The target is a TOBE domain-containing protein from Klebsiella pneumoniae.

Target sequence: MFVTHDQGEALSMSDRVVVMSAGHVRQIDTPDEIYRRPQDAFVASFVGDVNIVPGRYAGRDGAAVLELGGNVLRLPADRVHADIGERLDVYMRPENIQLAPLGPRSLFSATVITHVFQGDHVDVHLDVPALGNASLFARQSGLDSLSRWPVGSLVGVSVDDEGVCAFSAAKQG

Starting minibinder sequence: MSRKLIRRLRLPGDLSEEEVEELVEILQEGAILIDPDDEEVIELPDVDVEAYKDDDDYIIDIYER

Modelled complex:
Amino acid sequence: MFVTHDQGEALSMSDRVVVMSAGHVRQIDTPDEIYRRPQDAFVASFVGDVNIVPGRYAGRDGAAVLELGGNVLRLPADRVHADIGERLDVYMRPENIQLAPLGPRSLFSATVITHVFQGDHVDVHLDVPALGNASLFARQSGLDSLSRWPVGSLVGVSVDDEGVCAFSAAKQG
Amino acid sequence: MSRKLIRRLRLPGDLSEEEVEELVEILQEGAILIDPDDEEVIELPDVDVEAYKDDDDYIIDIYER
Repeated sequence: MFVTHDQGEALSMSDRVVVMSAGHVRQIDTPDEIYRRPQDAFVASFVGDVNIVPGRYAGRDGAAVLELGGNVLRLPADRVHADIGERLDVYMRPENIQLAPLGPRSLFSATVITHVFQGDHVDVHLDVPALGNASLFARQSGLDSLSRWPVGSLVGVSVDDEGVCAFSAAKQG
Repeated sequence: MSRKLIRRLRLPGDLSEEEVEELVEILQEGAILIDPDDEEVIELPDVDVEAYKDDDDYIIDIYER
């Protein structure tokens, strides 16, 4: 179950939200911060849709340097909740995954598998060989996604770091 | 007339007294309480909140006003 605003009676985006589990407070923030900057994997998995991909915390040179399927992703260090060298679960919100013609700026290449209509947006499901053929989905606004990204086509994938956070992949590593 | 207990929270984590007091203030001001284990979203606009220690844990009782 995820938090959603409701009409007139709903959460103000300035409200404080307390997320808890088994009596333990996980995070206290505005709804926006809880969605965009979850502080642990529990909160990240609970709130909203997410893609989870494996990675490694490879190092730090001002930014956190992550390795994902043989490619490099750089993030603000405060988005990575792990120690350097650890394996990561990297969380990517589907609306922050960008599709483009495959090119040198692409983080991954992917094959479009299907489009799922959700009313005001379309979820484009992708097969990503570099990630062991992991499934990802990108959330596209508008209905032109099918004509722009046809099923079976090869596309370039990149991600906006505003929607990315990472956590240690195991309880003990 | 007894107050109606809406929710009891047990905080077995290592929260400081200051952190507990801040949580009480947030709840008192009408925070939104989300507990995925109970699949609940609770808006708390009009409550009395009390905190006390039970052994090493803090207990927070939330009452309907």

All structures here are computed, and every statement about binding is a prediction drawn from a modeled interface, not a measurement.

The starting design serves as the template, and the first mutant carries Ile32→Leu in the binder's second strand. The template cannot be placed reliably on the target, so Ile32 has no assignable partners. The predicted effect on binding is neutral. The mutant's placement is just as uncertain.

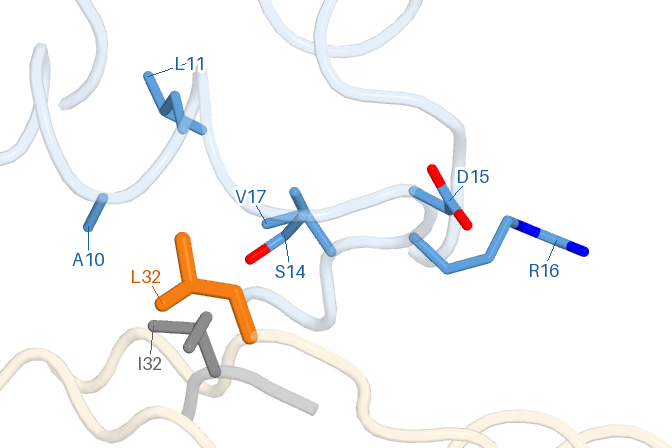
Ile32→Leu with target Ala10, Leu11, Ser14 and Val17; in close-ups the old side chain is gray, the new one orange and the target's residues blue. Here and below, any dashes link polar atoms that lie close in one sampled model; only those that persist from model to model count as bonds in the text.

Leu11→Phe enlarges a residue of the binder's first strand whose contacts are likewise undefined. In the model, this mutant seems to bind about as strongly as the template. No definite binding mode emerges.

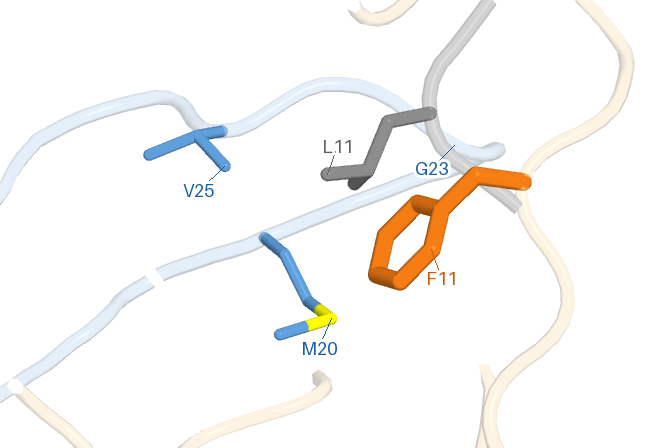
Leu11→Phe with target Met20, Gly23 and Val25.

Leu9→Trp and Ile26→Phe put aromatic rings in the binder's first strand and first helix, at positions with no established partners. The model indicates that the pair weakens the interface, and it is not kept. Without a dependable complex, contacts cannot explain the loss.

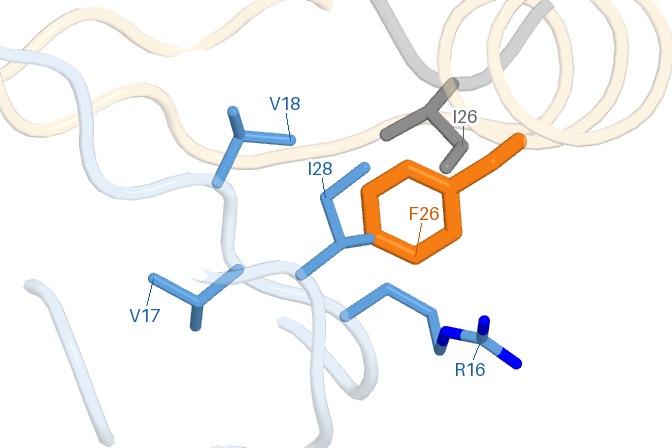
Ile26→Phe with target Arg16, Val18 and Ile28.

Ile32→Ala trims the binder's second-strand isoleucine to a methyl group. Relative to the template, the mutant is predicted to be an equivalent binder. Its position on the target remains unresolved.

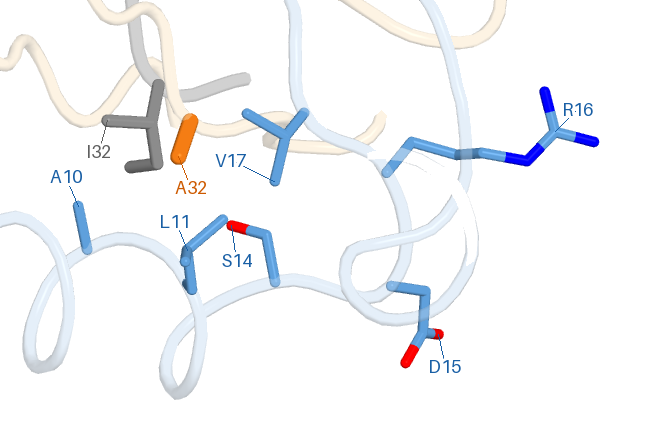
Ile32→Ala with target Ala10, Leu11, Ser14 and Val17.

Glu43→Val removes a charge from the binder's third strand, where contacts are undetermined. Our model suggests that this does not affect recognition. Although valine suits strands, it yields no well-defined complex.

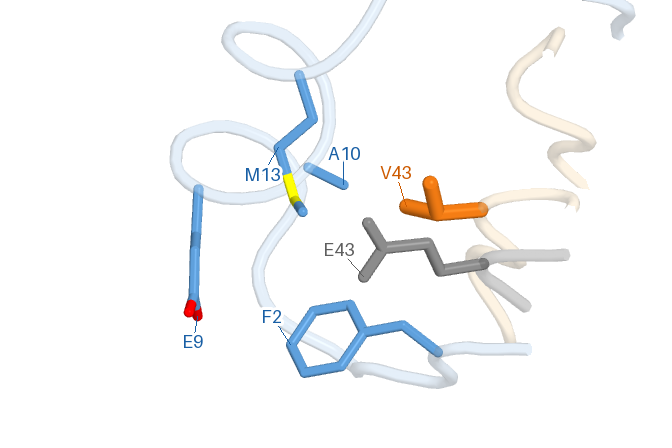
Glu43→Val with target Phe2, Ala10 and Met13.

Ile32→Thr is combined with Glu39→Gly in a binder loop, neither old residue having known partners. The computed effect on binding is neutral. The binder still has no settled orientation.

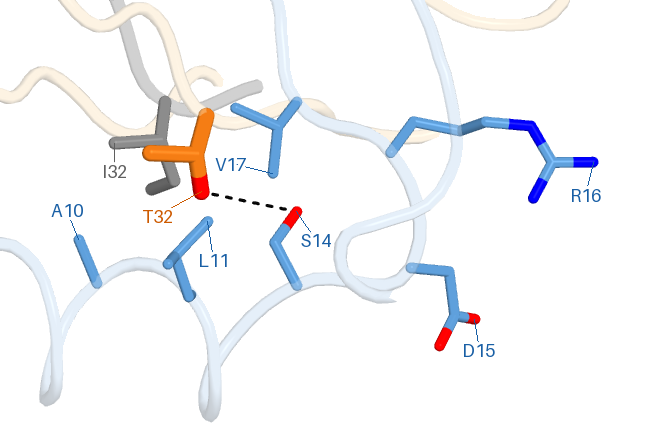
Ile32→Thr with target Ala10, Ser14 and Val17.

Glu39→Ala shortens the same loop residue on its own. The mutant appears to bind about as strongly as the template in the model. Its contacts also stay undefined, and the starting design remains the template.

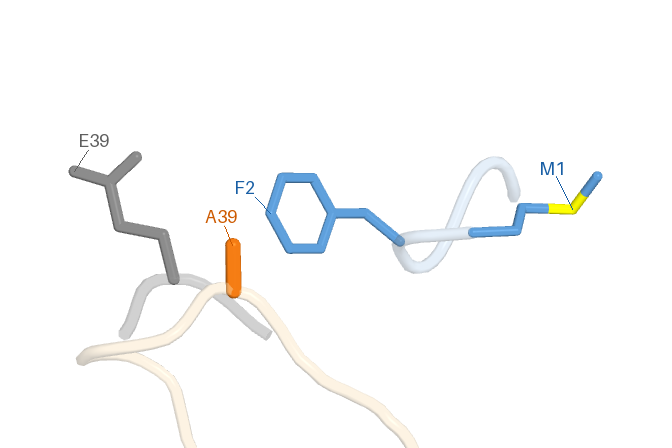
Glu39→Ala with target Met1 and Phe2.

Ile26→Thr in the binder's first helix is paired with Pro45→Thr in the loop after its third strand. Neither old residue has assignable contacts. The model indicates that the pair strengthens the interface, and this mutant becomes the template.

A defined complex now appears. Thr26 lies against target Arg16 and hydrogen-bonds to it, while Thr45 hydrogen-bonds to the backbone of target Met1. The binder's second and third strands pair with target strands through their backbones. Replacing proline supplies both a backbone NH and a hydroxyl, which may help here, but this mutant cannot separate the two changes.

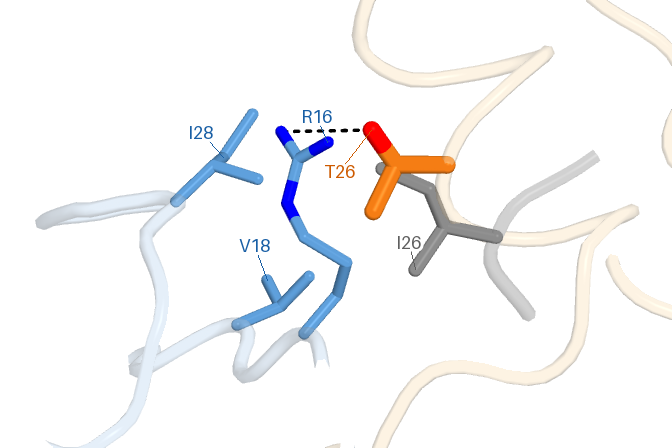
Ile26→Thr with target Arg16, Val18 and Ile28.

Ile32→Thr, Ile34→Met and Val41→Thr alter both pairing strands. Binder Ile32 touches target Ala10, Ser14 and Val17; Ile34 touches target Val17, Val19 and Phe46; and Val41 touches target Thr4, Gln7 and Ala10. The mutant is predicted to be an equivalent binder, so the template stays.

Thr32 hydrogen-bonds to target Ser14, Met34 exchanges target Val19 for Gln7 and Leu11, and Thr41 loses target Gln7. The backbone hydrogen bonds of all three persist, and the side-chain gains and losses may cancel.

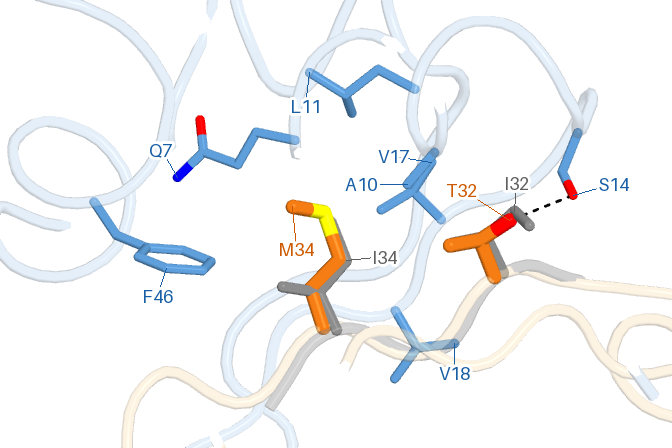
Ile34→Met and Ile32→Thr with target Gln7, Leu11, Ser14, Val17 and Phe46.

Glu43→Val returns, now with binder Glu43 resting against target Phe2 and sharing backbone hydrogen bonding with it. Our model suggests that recognition is unaffected, and the change is not adopted. Valine keeps both interactions and adds target Ala10 and Met13. The backbone pairing, which either residue can supply, probably matters more than this extra nonpolar contact.

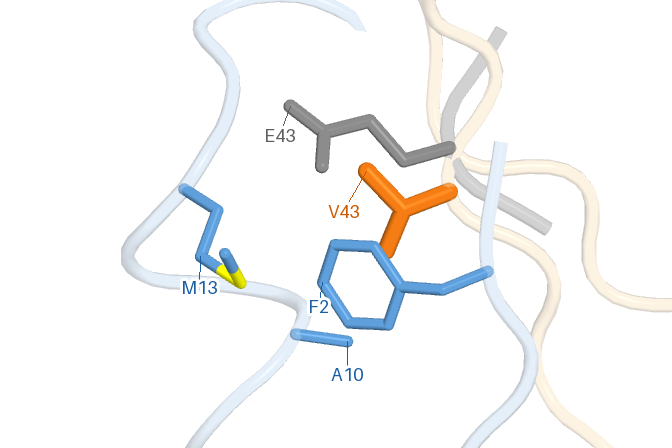
Glu43→Val with target Phe2, Ala10 and Met13.

Ile34→Leu and Ile42→Met replace binder residues that contact, respectively, target Val17, Val19 and Phe46, and target Met1. The predicted effect on binding is neutral, and the template stands. Both new residues keep the same partners, as might be expected of hydrophobic side chains of similar size.

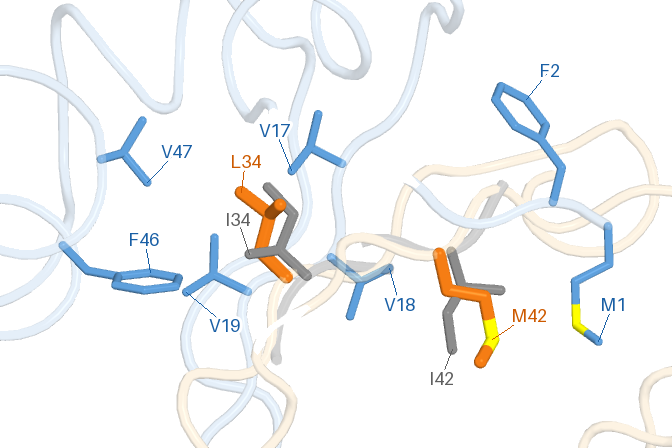
Ile34→Leu and Ile42→Met with target Met1, Val17, Val19 and Phe46.

The next mutant combines Val24→Ala, Ile32→Thr and Val41→Tyr. Binder Val24, in the first helix, makes no persistent target contact. Ile32 meets target Ala10, Ser14 and Val17, and Val41 meets target Thr4, Gln7 and Ala10. In the model, this mutant seems to bind more strongly than the template, and all three changes are carried forward.

Tyr41 retains valine's partners and extends to target His5, Asp6 and Phe46. Thr32 gives up target Val17 but hydrogen-bonds to Ser14, and Ala24 stays clear of the target. Elsewhere, binder Arg10 gains backbone pairing with target Val25, and binder Glu43 reaches target Met13. The broad coverage of the aromatic ring is a plausible source of the gain, though it is not tested alone.

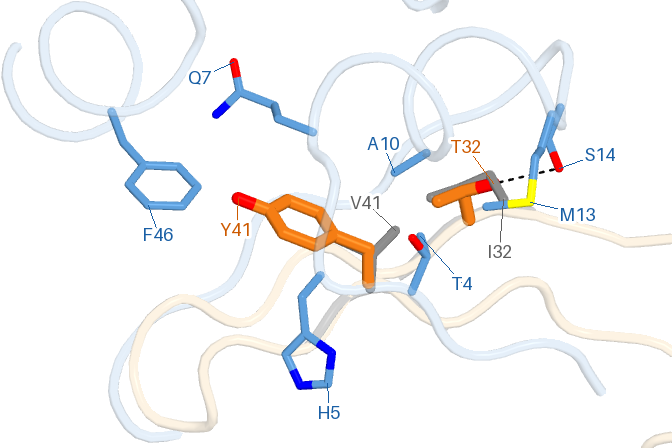
Val41→Tyr and Ile32→Thr with target Thr4, His5, Gln7, Ala10, Ser14 and Phe46.

Thr26→Ile restores the binder's original helix residue. In this template Thr26 leans on target Arg16, without the earlier hydrogen bond. The model indicates that the reversion strengthens the interface, and the mutant becomes the template.

Ile26 contacts both Arg16 and Ile28 of the target, probably because its larger nonpolar side chain bridges the arginine's aliphatic stem and the nearby isoleucine. Binder Leu23, Leu33 and Glu40 gain contacts with target Val18, Met20 and His5, respectively, while binder Leu9 and Arg10 lose some with target residues 23 to 25. Since Thr26 proves dispensable, Pro45→Thr is the likelier cause of the defined complex.

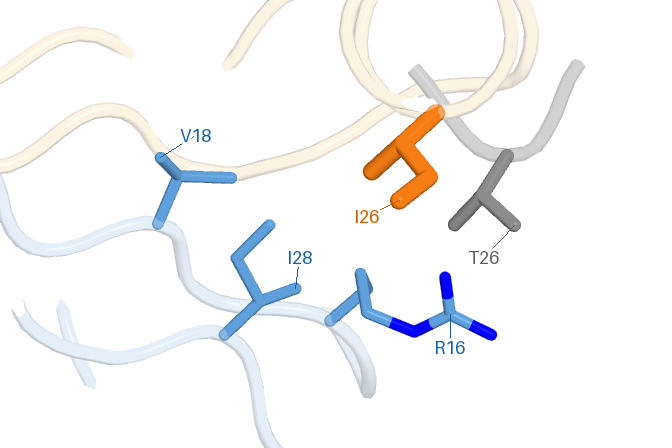
Thr26→Ile with target Arg16, Val18 and Ile28.

Ile34→Met is now made alone. Binder Ile34 sits among target Ala10, Leu11, Val17, Val19 and Phe46, with its backbone bonded to target Val18 and Met20. Relative to the template, the mutant is predicted to be a better binder, and it takes over as the template.

Met34 preserves the backbone bonds and trades target Val19 for Gln7, while binder Leu23 loses target Val18. The flexible, unbranched chain may fit better between the target's strand and helix. The earlier mutant containing Met34 and Thr41 shows no net gain, so the benefit may depend on neighboring residues such as Tyr41.

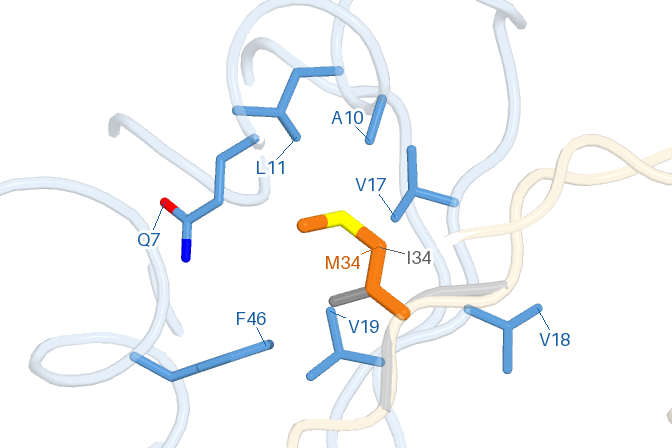
Ile34→Met with target Gln7, Ala10, Leu11, Val17 and Phe46.

Tyr41→Phe removes the hydroxyl from the binder ring that covers target Thr4 through Gln7, Ala10 and Phe46. Our model suggests that this does not affect recognition, and Tyr41 is retained. Phenylalanine loses side-chain contact with target Thr4 but keeps the backbone pairing and the other partners, so the ring appears to matter more than its hydroxyl.

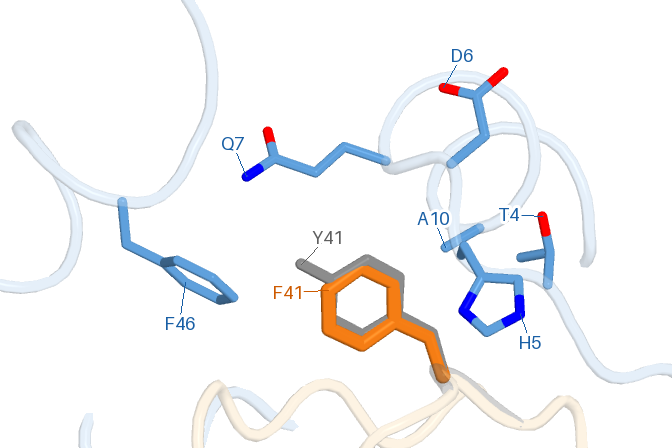
Tyr41→Phe with target Thr4, His5, Asp6, Gln7, Ala10 and Phe46.

Glu40→Asn alters a binder loop residue that touches target Val3 and His5 and hydrogen-bonds to the histidine. The predicted effect on binding is negative, and Glu40 stays.

Asn40 contacts only target Val3, probably because the shorter, uncharged side chain cannot engage His5. Binder Pro12 and Leu23 also lose target Gly23 and Val25, respectively. A new hydrogen bond from binder Asp37 to the backbone of target Ala22 apparently does not compensate.

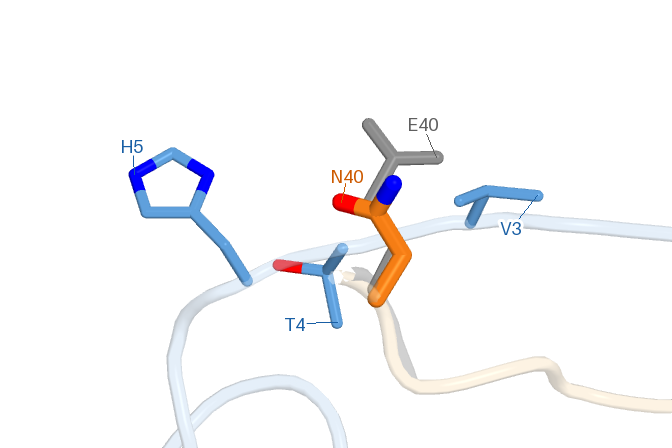
Glu40→Asn with target Val3, Thr4 and His5.

Thr32→Ile, Met34→Leu and Thr45→Ile are introduced together. Binder Thr32 touches target Ala10; Met34 touches target Gln7, Ala10, Leu11, Val17 and Phe46; and Thr45 hydrogen-bonds to the backbone of target Met1. In the model, this mutant seems to bind far less strongly than the template, and it is discarded.

Ile32 adds target Met13 and Ser14, but Leu34 loses target Gln7, Ala10 and Phe46 while gaining Val19. Ile45 has no hydroxyl and only grazes target Met1, which binder Glu64 also stops touching. The losses at positions 34 and 45 are plausible causes, though their shares are unresolved.

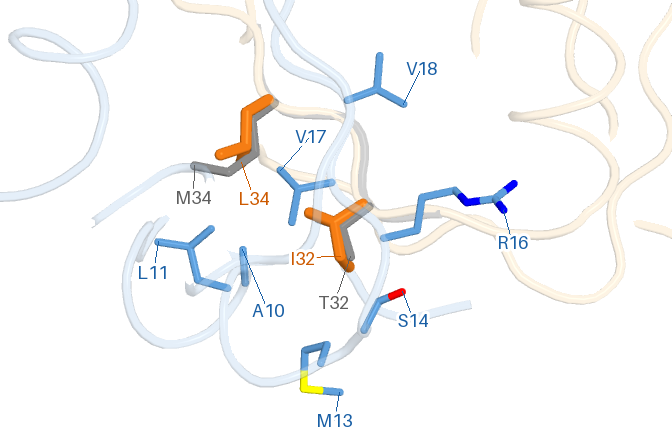
Met34→Leu and Thr32→Ile with target Ala10, Leu11, Met13, Ser14 and Val17.

Met34→Ile and Thr45→Ile replace the same well-enclosed methionine and the threonine bonded to target Met1. The model indicates that the pair greatly weakens the interface, and the template is unchanged.

Ile34 gains target Val19 but loses Gln7, Ala10 and Leu11, and Ile45 again scarcely reaches target Met1. Binder Glu64 loses that residue too, and binder Glu29 loses its salt bridge to target Arg16. This mutant is the previous template with only Thr45→Ile added, and it falls further below the current one than that template does, which suggests a separate cost for losing Thr45.

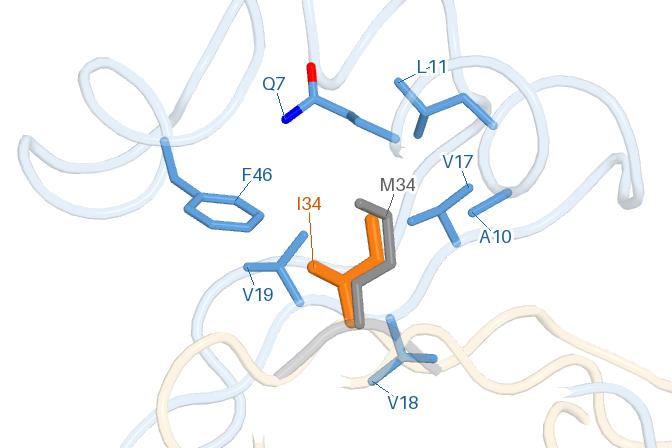
Met34→Ile with target Gln7, Ala10, Leu11, Val17, Val19 and Phe46.

Leu33→Tyr and Ile42→Gln change one residue in each pairing strand. Binder Leu33 lies against target Val18 and Met20, and Ile42 against target Met1 and Val3. Relative to the template, the mutant is predicted to be a much poorer binder, and it is not kept.

Tyr33 loses target Val18, while Gln42 keeps its partners but presents a polar amide to them. Binder Leu23 loses target Val25, and the salt bridge from binder Glu29 to target Arg16 disappears. A bulky ring and a polar group may both suit these aliphatic surfaces poorly, but neither change is isolated.

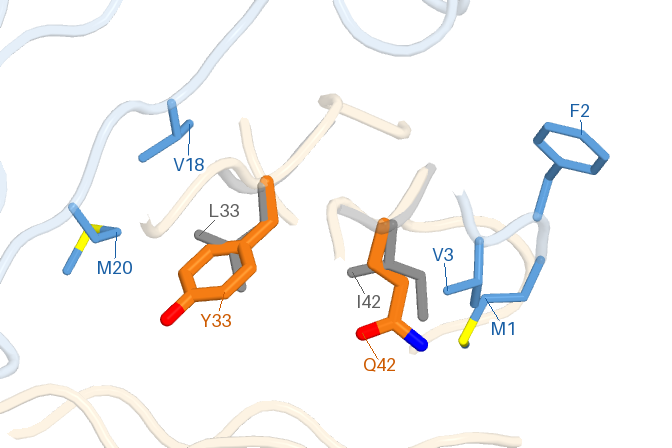
Ile42→Gln and Leu33→Tyr with target Met1, Val3, Val18 and Met20.

The best design overall is the template produced by the single change Ile34→Met. It differs from the start by Val24→Ala, Ile32→Thr, Ile34→Met, Val41→Tyr and Pro45→Thr, and is predicted to bind far better, with a confidently modeled interface.

Final sequence: MSRKLIRRLRLPGDLSEEEVEELAEILQEGATLMDPDDEEYIELTDVDVEAYKDDDDYIIDIYER

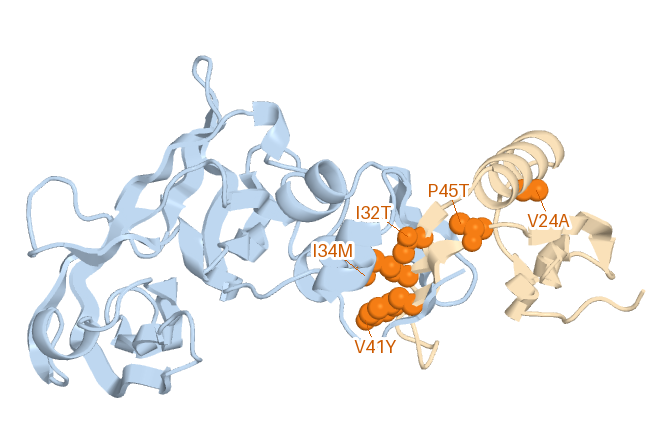
The final complex, with the target pale blue, the binder pale orange and the side chains that differ from the start shown as orange spheres.

The predictions favor a binder that pairs with two target strands. Binder positions 32 and 34 make backbone hydrogen bonds with target Arg16, Val18 and Met20, and positions 41 and 43 do so with target Thr4 and Phe2. On this framework, the favored side chains are methionine at 34 and an aromatic ring, tyrosine or phenylalanine, at 41, both contacting target Gln7, Ala10 and Phe46. Threonine at 45 and glutamate at 40 supply hydrogen bonds to the target's Met1 backbone and His5, respectively. Isoleucine at 26 covers target Arg16 and Ile28, and binder Glu29 forms a salt bridge with that arginine.

The models also favor keeping aliphatic residues at binder positions 33 and 42, while 32 and 43 appear more tolerant. They disfavor asparagine at 40, isoleucine at 45, a return to branched side chains at 34 beside Tyr41, and the combinations of Tyr33 with Gln42 and Trp9 with Phe26.